# Fitting a nanobody to a flavodoxin-like protein

This site poses a mixed chemical problem. A helical stretch offers greasy phenylalanine and leucine side chains, while the neighbouring loops combine tryptophans with lysines, hydroxyl groups and backbone amides. A binder has to cover the nonpolar surface without leaving buried polar groups short of partners.

The target is a flavodoxin-like domain-containing protein from Thermodesulfobacterium, possibly just one domain of it. All structures and outcomes described here are predictions from a structural model and have not been verified by experiment.

Target sequence: MEVFYFTYTGFSEVVAREISSFLGAKPKKIETYRWPYFFWLFLSFIPYFPVKSWFEPPQEEKILVCFPKWTFNCPPVTYFLRKIRCKHLFLLVCYKGWGEDHYRKIYRSLGLTIAENVEIFFINQKTWQKDLSKIIEIFRGDDYASSRGIRPA

Starting nanobody: QVQLQESGGGLVQAGDSLRLSCAASGRPLSRLYMGWFRQAPGKEREFVAASSRSGESVDSVKGRFTISRNNAKNTVYLQMNSLKPEDTAVYYCVAIEPPGDDDDPDGAAIAYWGQGTQVTVSS

A model of the two together, with the target as the first chain:
Amino acid sequence: MEVFYFTYTGFSEVVAREISSFLGAKPKKIETYRWPYFFWLFLSFIPYFPVKSWFEPPQEEKILVCFPKWTFNCPPVTYFLRKIRCKHLFLLVCYKGWGEDHYRKIYRSLGLTIAENVEIFFINQKTWQKDLSKIIEIFRGDDYASSRGIRPA
Amino acid sequence: QVQLQESGGGLVQAGDSLRLSCAASGRPLSRLYMGWFRQAPGKEREFVAASSRSGESVDSVKGRFTISRNNAKNTVYLQMNSLKPEDTAVYYCVAIEPPGDDDDPDGAAIAYWGQGTQVTVSS
């Protein structure tokens, strides 16, 4: 499984490095412009709006992307997803405990245009170690073939 | 708590100019990020322009629209020039009290929206 991440504050990188250590993978950064906070804030209100990003081309059929929940859209990640194809897409969304229904709708819709299977997990910043441990237990099992583990948030 | 009241919308001809106003209350404008969004019938809400607390600005309309502030009147403006029929929409003012610089851009829980003002540009 390949692991990609986008981060603004560094928190999504912490989560990405932890899951990559478990998976025996090298975390790969998604880079973008160095724009002011307020510009990203206002662009994040626009669902599906991509902003160009730079990344190593994915080569595996299973792709995990770890990124922060911005208002309604994380534009560099939206660009990344529009540029890739895979069989299984796993999204780890780092958030503060709200807005998951709206994010799930947007990114499930987008993910199903580029992957056969999409699983979305939410990691609350306050409880991130516990949330990540549950996701790791799913990956240790055979839950890739069934929904016997943690259901997507 | 921030309250926003928009004004200045109306019916204009293509090529005309129009200025929208957004009066804020409850917080000094100097503490707020301010922005304008618009929504045309059958379309999703889209970003138009934004202003940082220090007055830096960005827009999505190739410089035709300019956001500005009057801190003494606690009011933000959208100057719209060279209007086109595709600019027809309801225009919304938004105010965001920014979190600390070490936070991700997530404004949904902390954004205050105006009621909107209609702008109609006829050919």

Residues are numbered sequentially along each chain, not by an antibody scheme. The nanobody's CDR1, CDR2 and framework meet the target helix spanning Tyr37 to Phe45, while CDR3 reaches the loops around target Trp70. Each mutant is compared with the baseline, the best design so far.

## D102V, D106L and G107F

The mutant combining D102V, D106L and G107F ranks far lower and is dropped. In the baseline's CDR3, Asp102 grazes target Thr9, Asp106 forms a salt bridge with target Lys69, and the Gly107 backbone hydrogen-bonds to target Thr71. The mutant cannot be placed reliably on the target. Lost charge or crowding at the glycine could be responsible, but the effects cannot be separated.

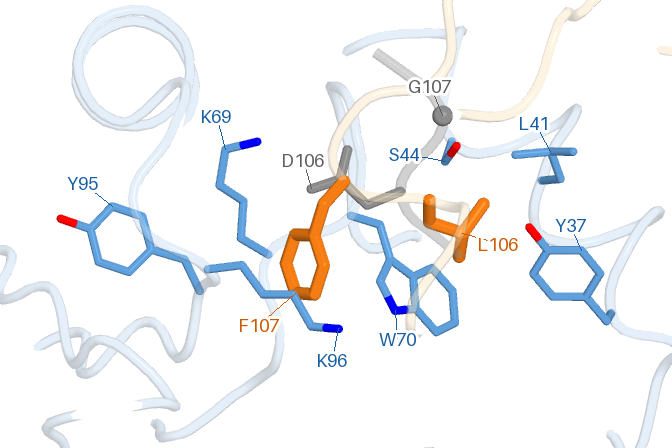
D106L and G107F, with old side chains in gray, new ones in orange and target residues, including Lys69 and Trp70, in blue. The close-ups each come from a single predicted structure, whose polar contacts are dashed; the description keeps to bonds found in a majority of the models.

## S52D and P99S

Together, S52D and P99S give a better predicted binder, which becomes the baseline. CDR2 position 52 rests against target Phe38 before and after, while CDR3 position 99 gives up a faint contact with target Tyr37. Framework Phe37 also gains contact with target Ile46. These small shifts do not clearly explain the gain, and neither mutation can take sole credit.

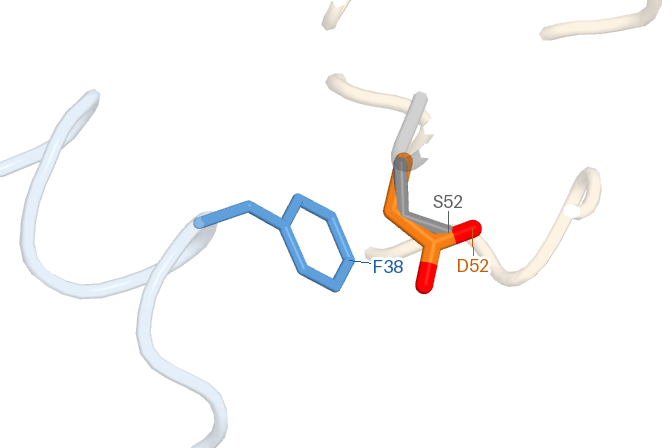
S52D beside target Phe38.

## P28T and P105I

With P28T and P105I, predicted affinity falls sharply, so the baseline stays. Pro28 in CDR1 has no lasting target contact. Pro105 in CDR3 nestles among target Tyr37, Trp40, Leu41 and Trp70 and shares a backbone hydrogen bond with Thr71. That makes position 105 the likelier cause, though the mutant yields no dependable complex to inspect.

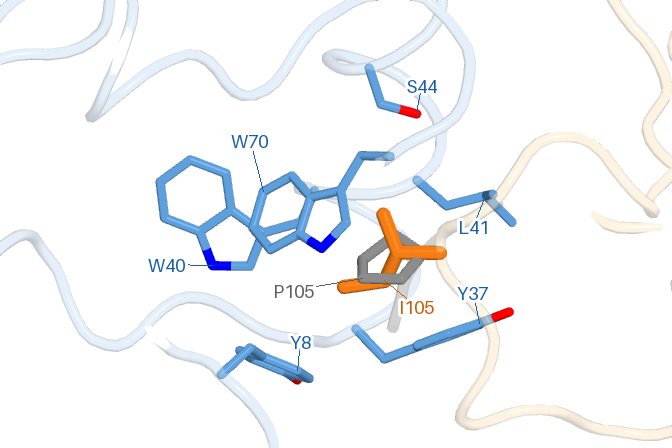
P105I among target Tyr37, Trp40, Leu41 and Trp70.

## Y33I

Y33I is expected to reduce affinity greatly and is discarded. In CDR1, Tyr33 lies against target Tyr37, Phe38, Leu41 and Phe42, and without it the model finds no convincing binding arrangement. Isoleucine is hydrophobic too, so this aromatic patch probably needs the reach and flat face of a ring.

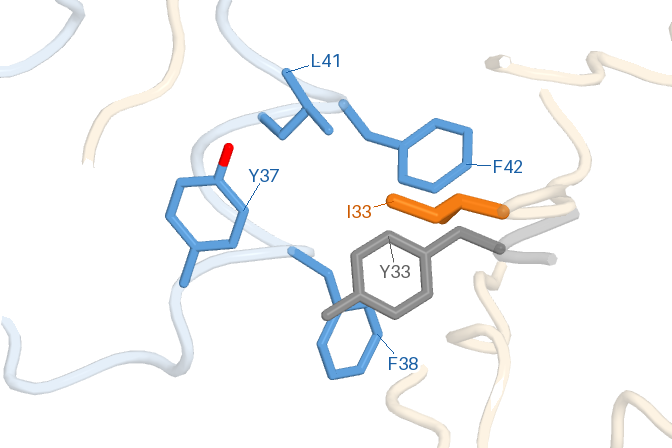
Y33I facing target Tyr37, Phe38, Leu41 and Phe42.

## P105I

On its own, P105I ranks far lower, leaving the baseline unchanged. The isoleucine keeps proline's contacts and adds target Tyr8, but its neighbours shift. Binder Asp104 gains a salt bridge to target Lys96 while losing its hydrogen bond to Trp70 and its contact with Pro68, and binder Tyr33 loses target Leu41. In this version of the loop, proline's rigidity may help position the surrounding residues.

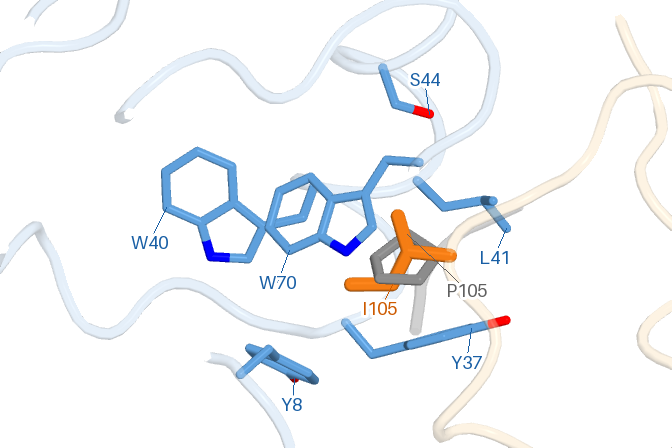
P105I with target Tyr8, Tyr37, Trp40, Leu41 and Trp70.

## D52Y and V94T

The D52Y and V94T mutant is a much poorer predicted binder and is set aside. In the baseline, Asp52 touches target Phe38, and Val94 at the base of CDR3 touches target Phe42. Tyrosine may be too bulky, or threonine's hydroxyl may suit the nonpolar surface badly. With no trustworthy model of the complex, both remain guesses.

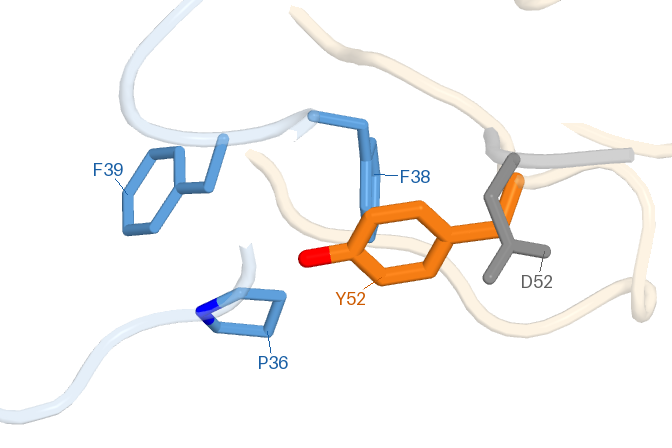
D52Y, laid onto the earlier design's pose, near target Pro36, Phe38 and Phe39.

## D101E

D101E leaves predicted affinity about the same and is not adopted. Either acid at this CDR3 position leans on target Tyr37, so an extra methylene with the same charge seems to matter little.

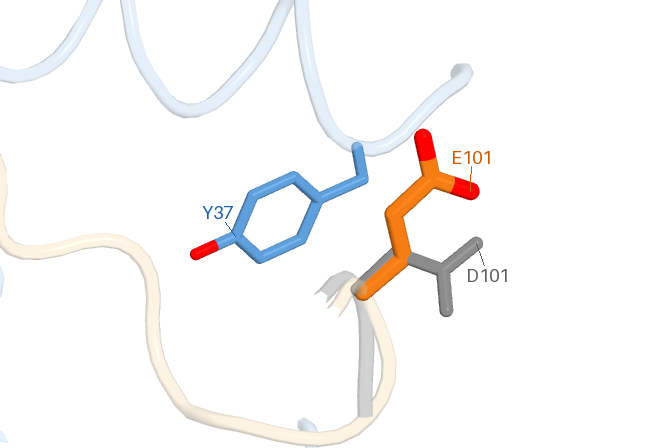
D101E next to target Tyr37.

## D101E, D104I and P105I

Combining D101E, D104I and P105I gives a mutant predicted to bind more tightly, and all three mutations carry forward. Binder Asp104 contacts target Pro68 and Trp70, whereas Ile104 lies against Cys94, Tyr95, Lys96 and Gln125. Binder Ile105 stays by target Tyr37, Leu41 and Trp70 and adds a backbone hydrogen bond with Lys69.

The nanobody's acids also trade jobs: Asp102 takes over the salt bridge to target Lys96 from Asp103, which now hydrogen-bonds to target Thr7. Binder Glu101 stays on target Tyr37. Since D101E alone is neutral and P105I alone ranks far lower, the mutations appear to depend on each other, perhaps because Ile104 favors a loop arrangement that accommodates Ile105.

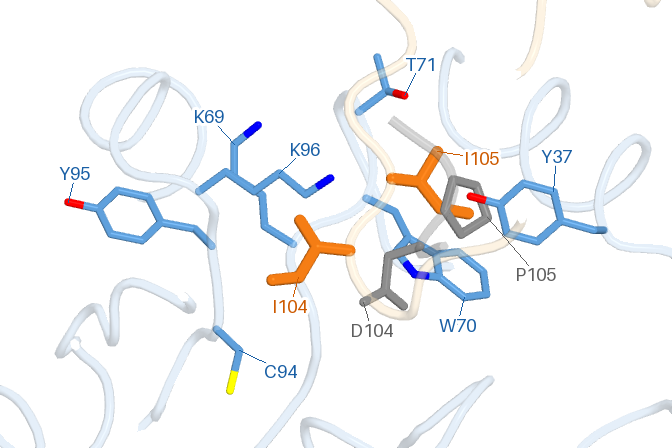
D104I and P105I among target Tyr37, Trp70, Cys94, Tyr95 and Lys96.

## D106Q

D106Q ranks about level with the baseline, which is kept. At this stage, Asp106 in CDR3 touches and hydrogen-bonds to target Trp98, while glutamine rests against target Lys96 instead. The even trade suggests that this loop does not require a charge here.

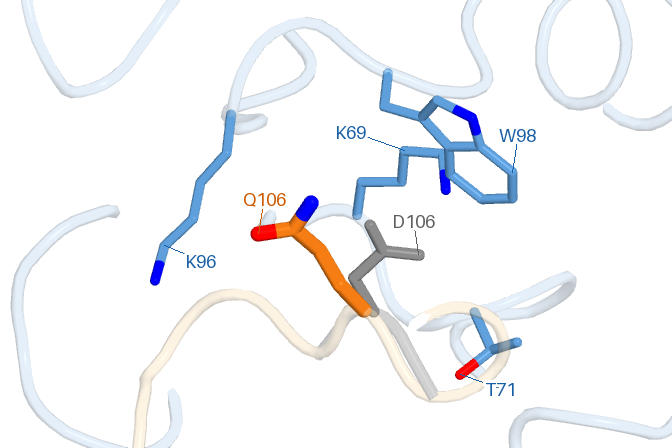
D106Q near target Lys69, Thr71, Lys96 and Trp98.

## E101W

The E101W mutant is predicted to bind more weakly and is not kept. Binder Glu101 lies against target Tyr37, but tryptophan finds no stable partner, although binder Tyr33 regains contact with that tyrosine. Placing a large ring near a target aromatic does not guarantee that they meet.

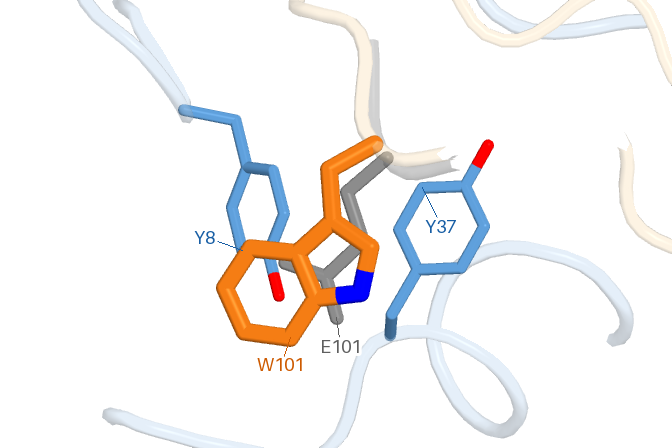
E101W with target Tyr8 and Tyr37.

## A109D

Predicted affinity rises with A109D, making this mutant the baseline. Ala109 in CDR3 has no consistent target contact, and aspartate only brushes target Trp98. Elsewhere, binder Tyr33 and the Gly100 backbone pick up target Tyr37. Binder Ile105 reaches target Tyr8 but loses its backbone bond to Lys69, and binder Asp106 leaves target Trp98. The benefit may therefore be indirect, arising from how the loop settles.

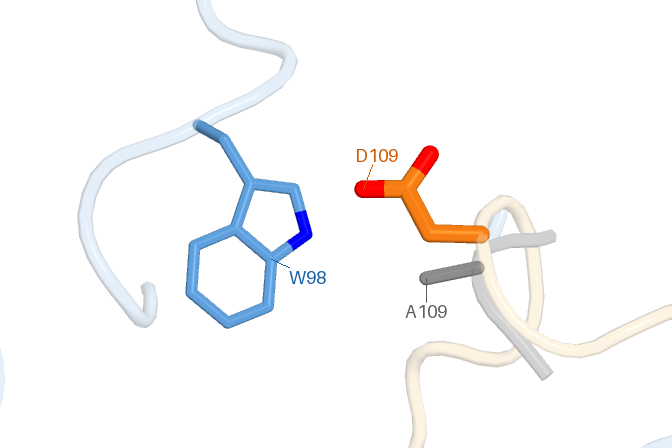
A109D beside target Trp98.

## V58H and G107S

Pairing V58H with G107S is expected to reduce affinity substantially, and neither is retained. In CDR2, His58 keeps valine's contacts with target Phe38 and Phe39 and adds Pro36. In CDR3, Ser107 keeps the backbone bond to target Thr71 and adds Phe45. These added contacts do not explain the loss. Burying a polar histidine or giving up glycine's backbone freedom might be costly.

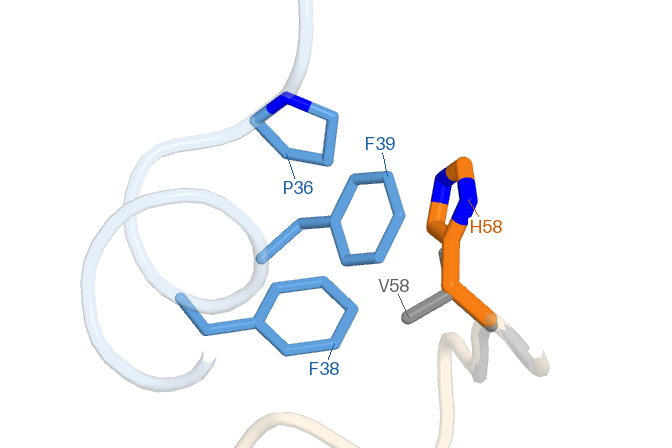
V58H against target Pro36, Phe38 and Phe39.

## D103S and D109E

D103S with D109E makes a far poorer predicted binder, so the baseline holds. Binder Asp103 sits in the target segment from Thr7 to Ser12, hydrogen-bonding to both of those residues and to the backbone of Tyr8, Thr9, Gly10 and Ser12. Such a cradle of hydroxyls and amides suits an anion.

Ser103 retains only its backbone bonds to target Thr9 and Trp70, while Glu109 makes fuller contact with target Trp98. The lost carboxylate network is the likelier cause, though D103S is not tested alone.

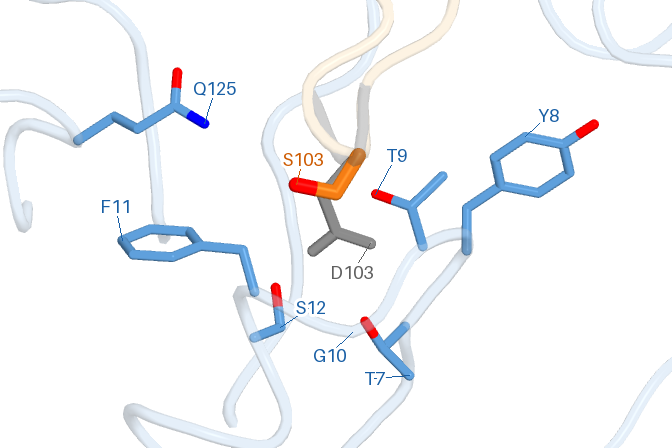
D103S beside the target segment from Thr7 to Ser12.

## I104G and I105L

The I104G and I105L mutant ranks lower and is dropped. Glycine forms a backbone hydrogen bond to target Lys96 but gives up isoleucine's packing against Cys94, Tyr95, Lys96 and Gln125. Leucine preserves the contacts of binder position 105 and adds target Trp40. This points tentatively to the missing side chain at 104.

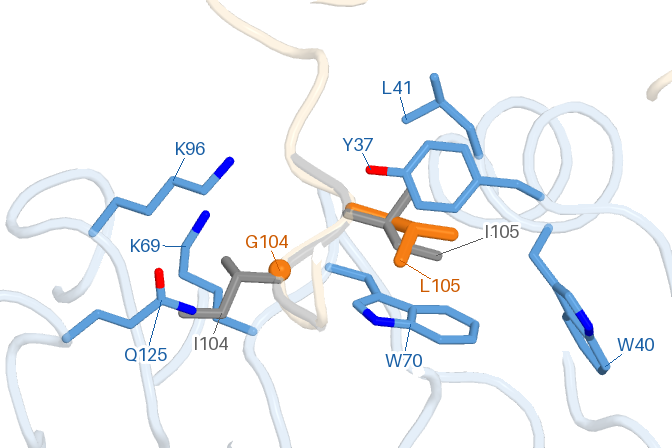
I104G and I105L with target Tyr37, Trp40, Trp70, Lys96 and Gln125.

## D102Q, D103Y and D109M

With D102Q, D103Y and D109M, predicted affinity falls steeply and the baseline stands. These mutations remove the CDR3 acids that pair with target Lys96, fill the polar cradle and skim target Trp98, respectively. No reliable bound structure emerges. Tyrosine seems ill suited to the cradle, but any of the three could contribute.

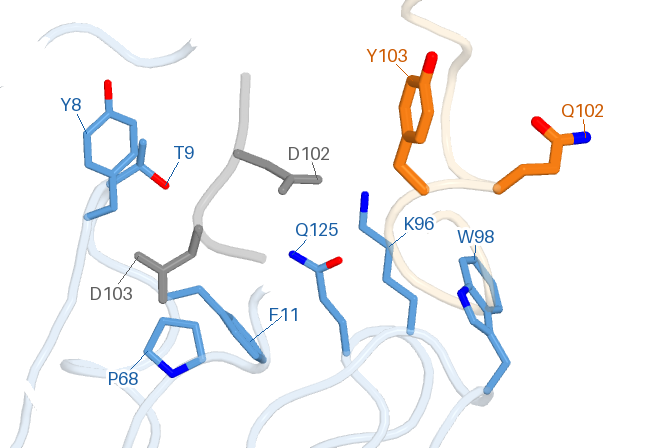
D102Q and D103Y, laid onto the earlier design's pose, near target Thr9, Phe11, Pro68 and Lys96.

## The resulting design

The best design carries S52D, P99S, D101E, D104I, P105I and A109D. It ranks far higher than the starting nanobody, and its interface is modelled with confidence.

Final sequence: QVQLQESGGGLVQAGDSLRLSCAASGRPLSRLYMGWFRQAPGKEREFVAASDRSGESVDSVKGRFTISRNNAKNTVYLQMNSLKPEDTAVYYCVAIEPSGEDDIIDGADIAYWGQGTQVTVSS

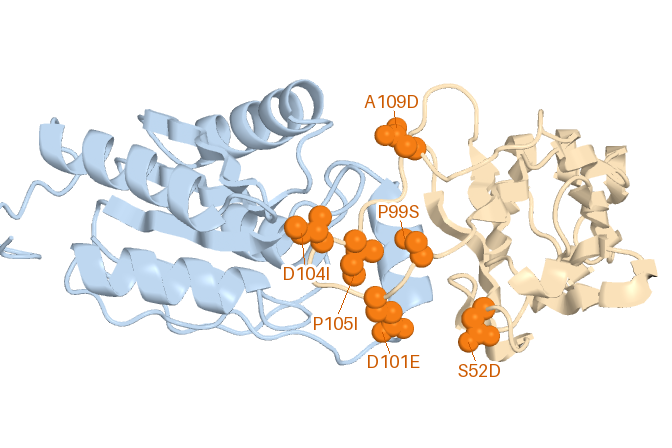
The whole final complex, with the target in pale blue, the binder in pale orange and side chains that differ from the start as orange spheres.

## What this target wants from a binder

Along the target helix, the predictions favor a broad nonpolar cover: an aromatic ring at binder position 33, supported by the nanobody's Phe37, Phe47, Val58, Val94, Ile96 and Trp113.

In CDR3, they favor Asp103 in the target's Thr7 to Ser12 cradle, Asp102 beside target Lys96, and aliphatic side chains at 104 and 105 together, with the backbone at 105 and 107 bonded to target Thr71. Aspartate at binder position 109 helps, probably indirectly, while 101 and 106 tolerate modest polar swaps.

The predictions argue against isoleucine at 33, tryptophan at 101, and isoleucine at 105 while Asp104 remains. Less certainly, since the evidence comes from combined mutations, they disfavor removing the acid at 103, enlarging Gly107, adding bulk at 52 or putting polar groups at 58 and 94.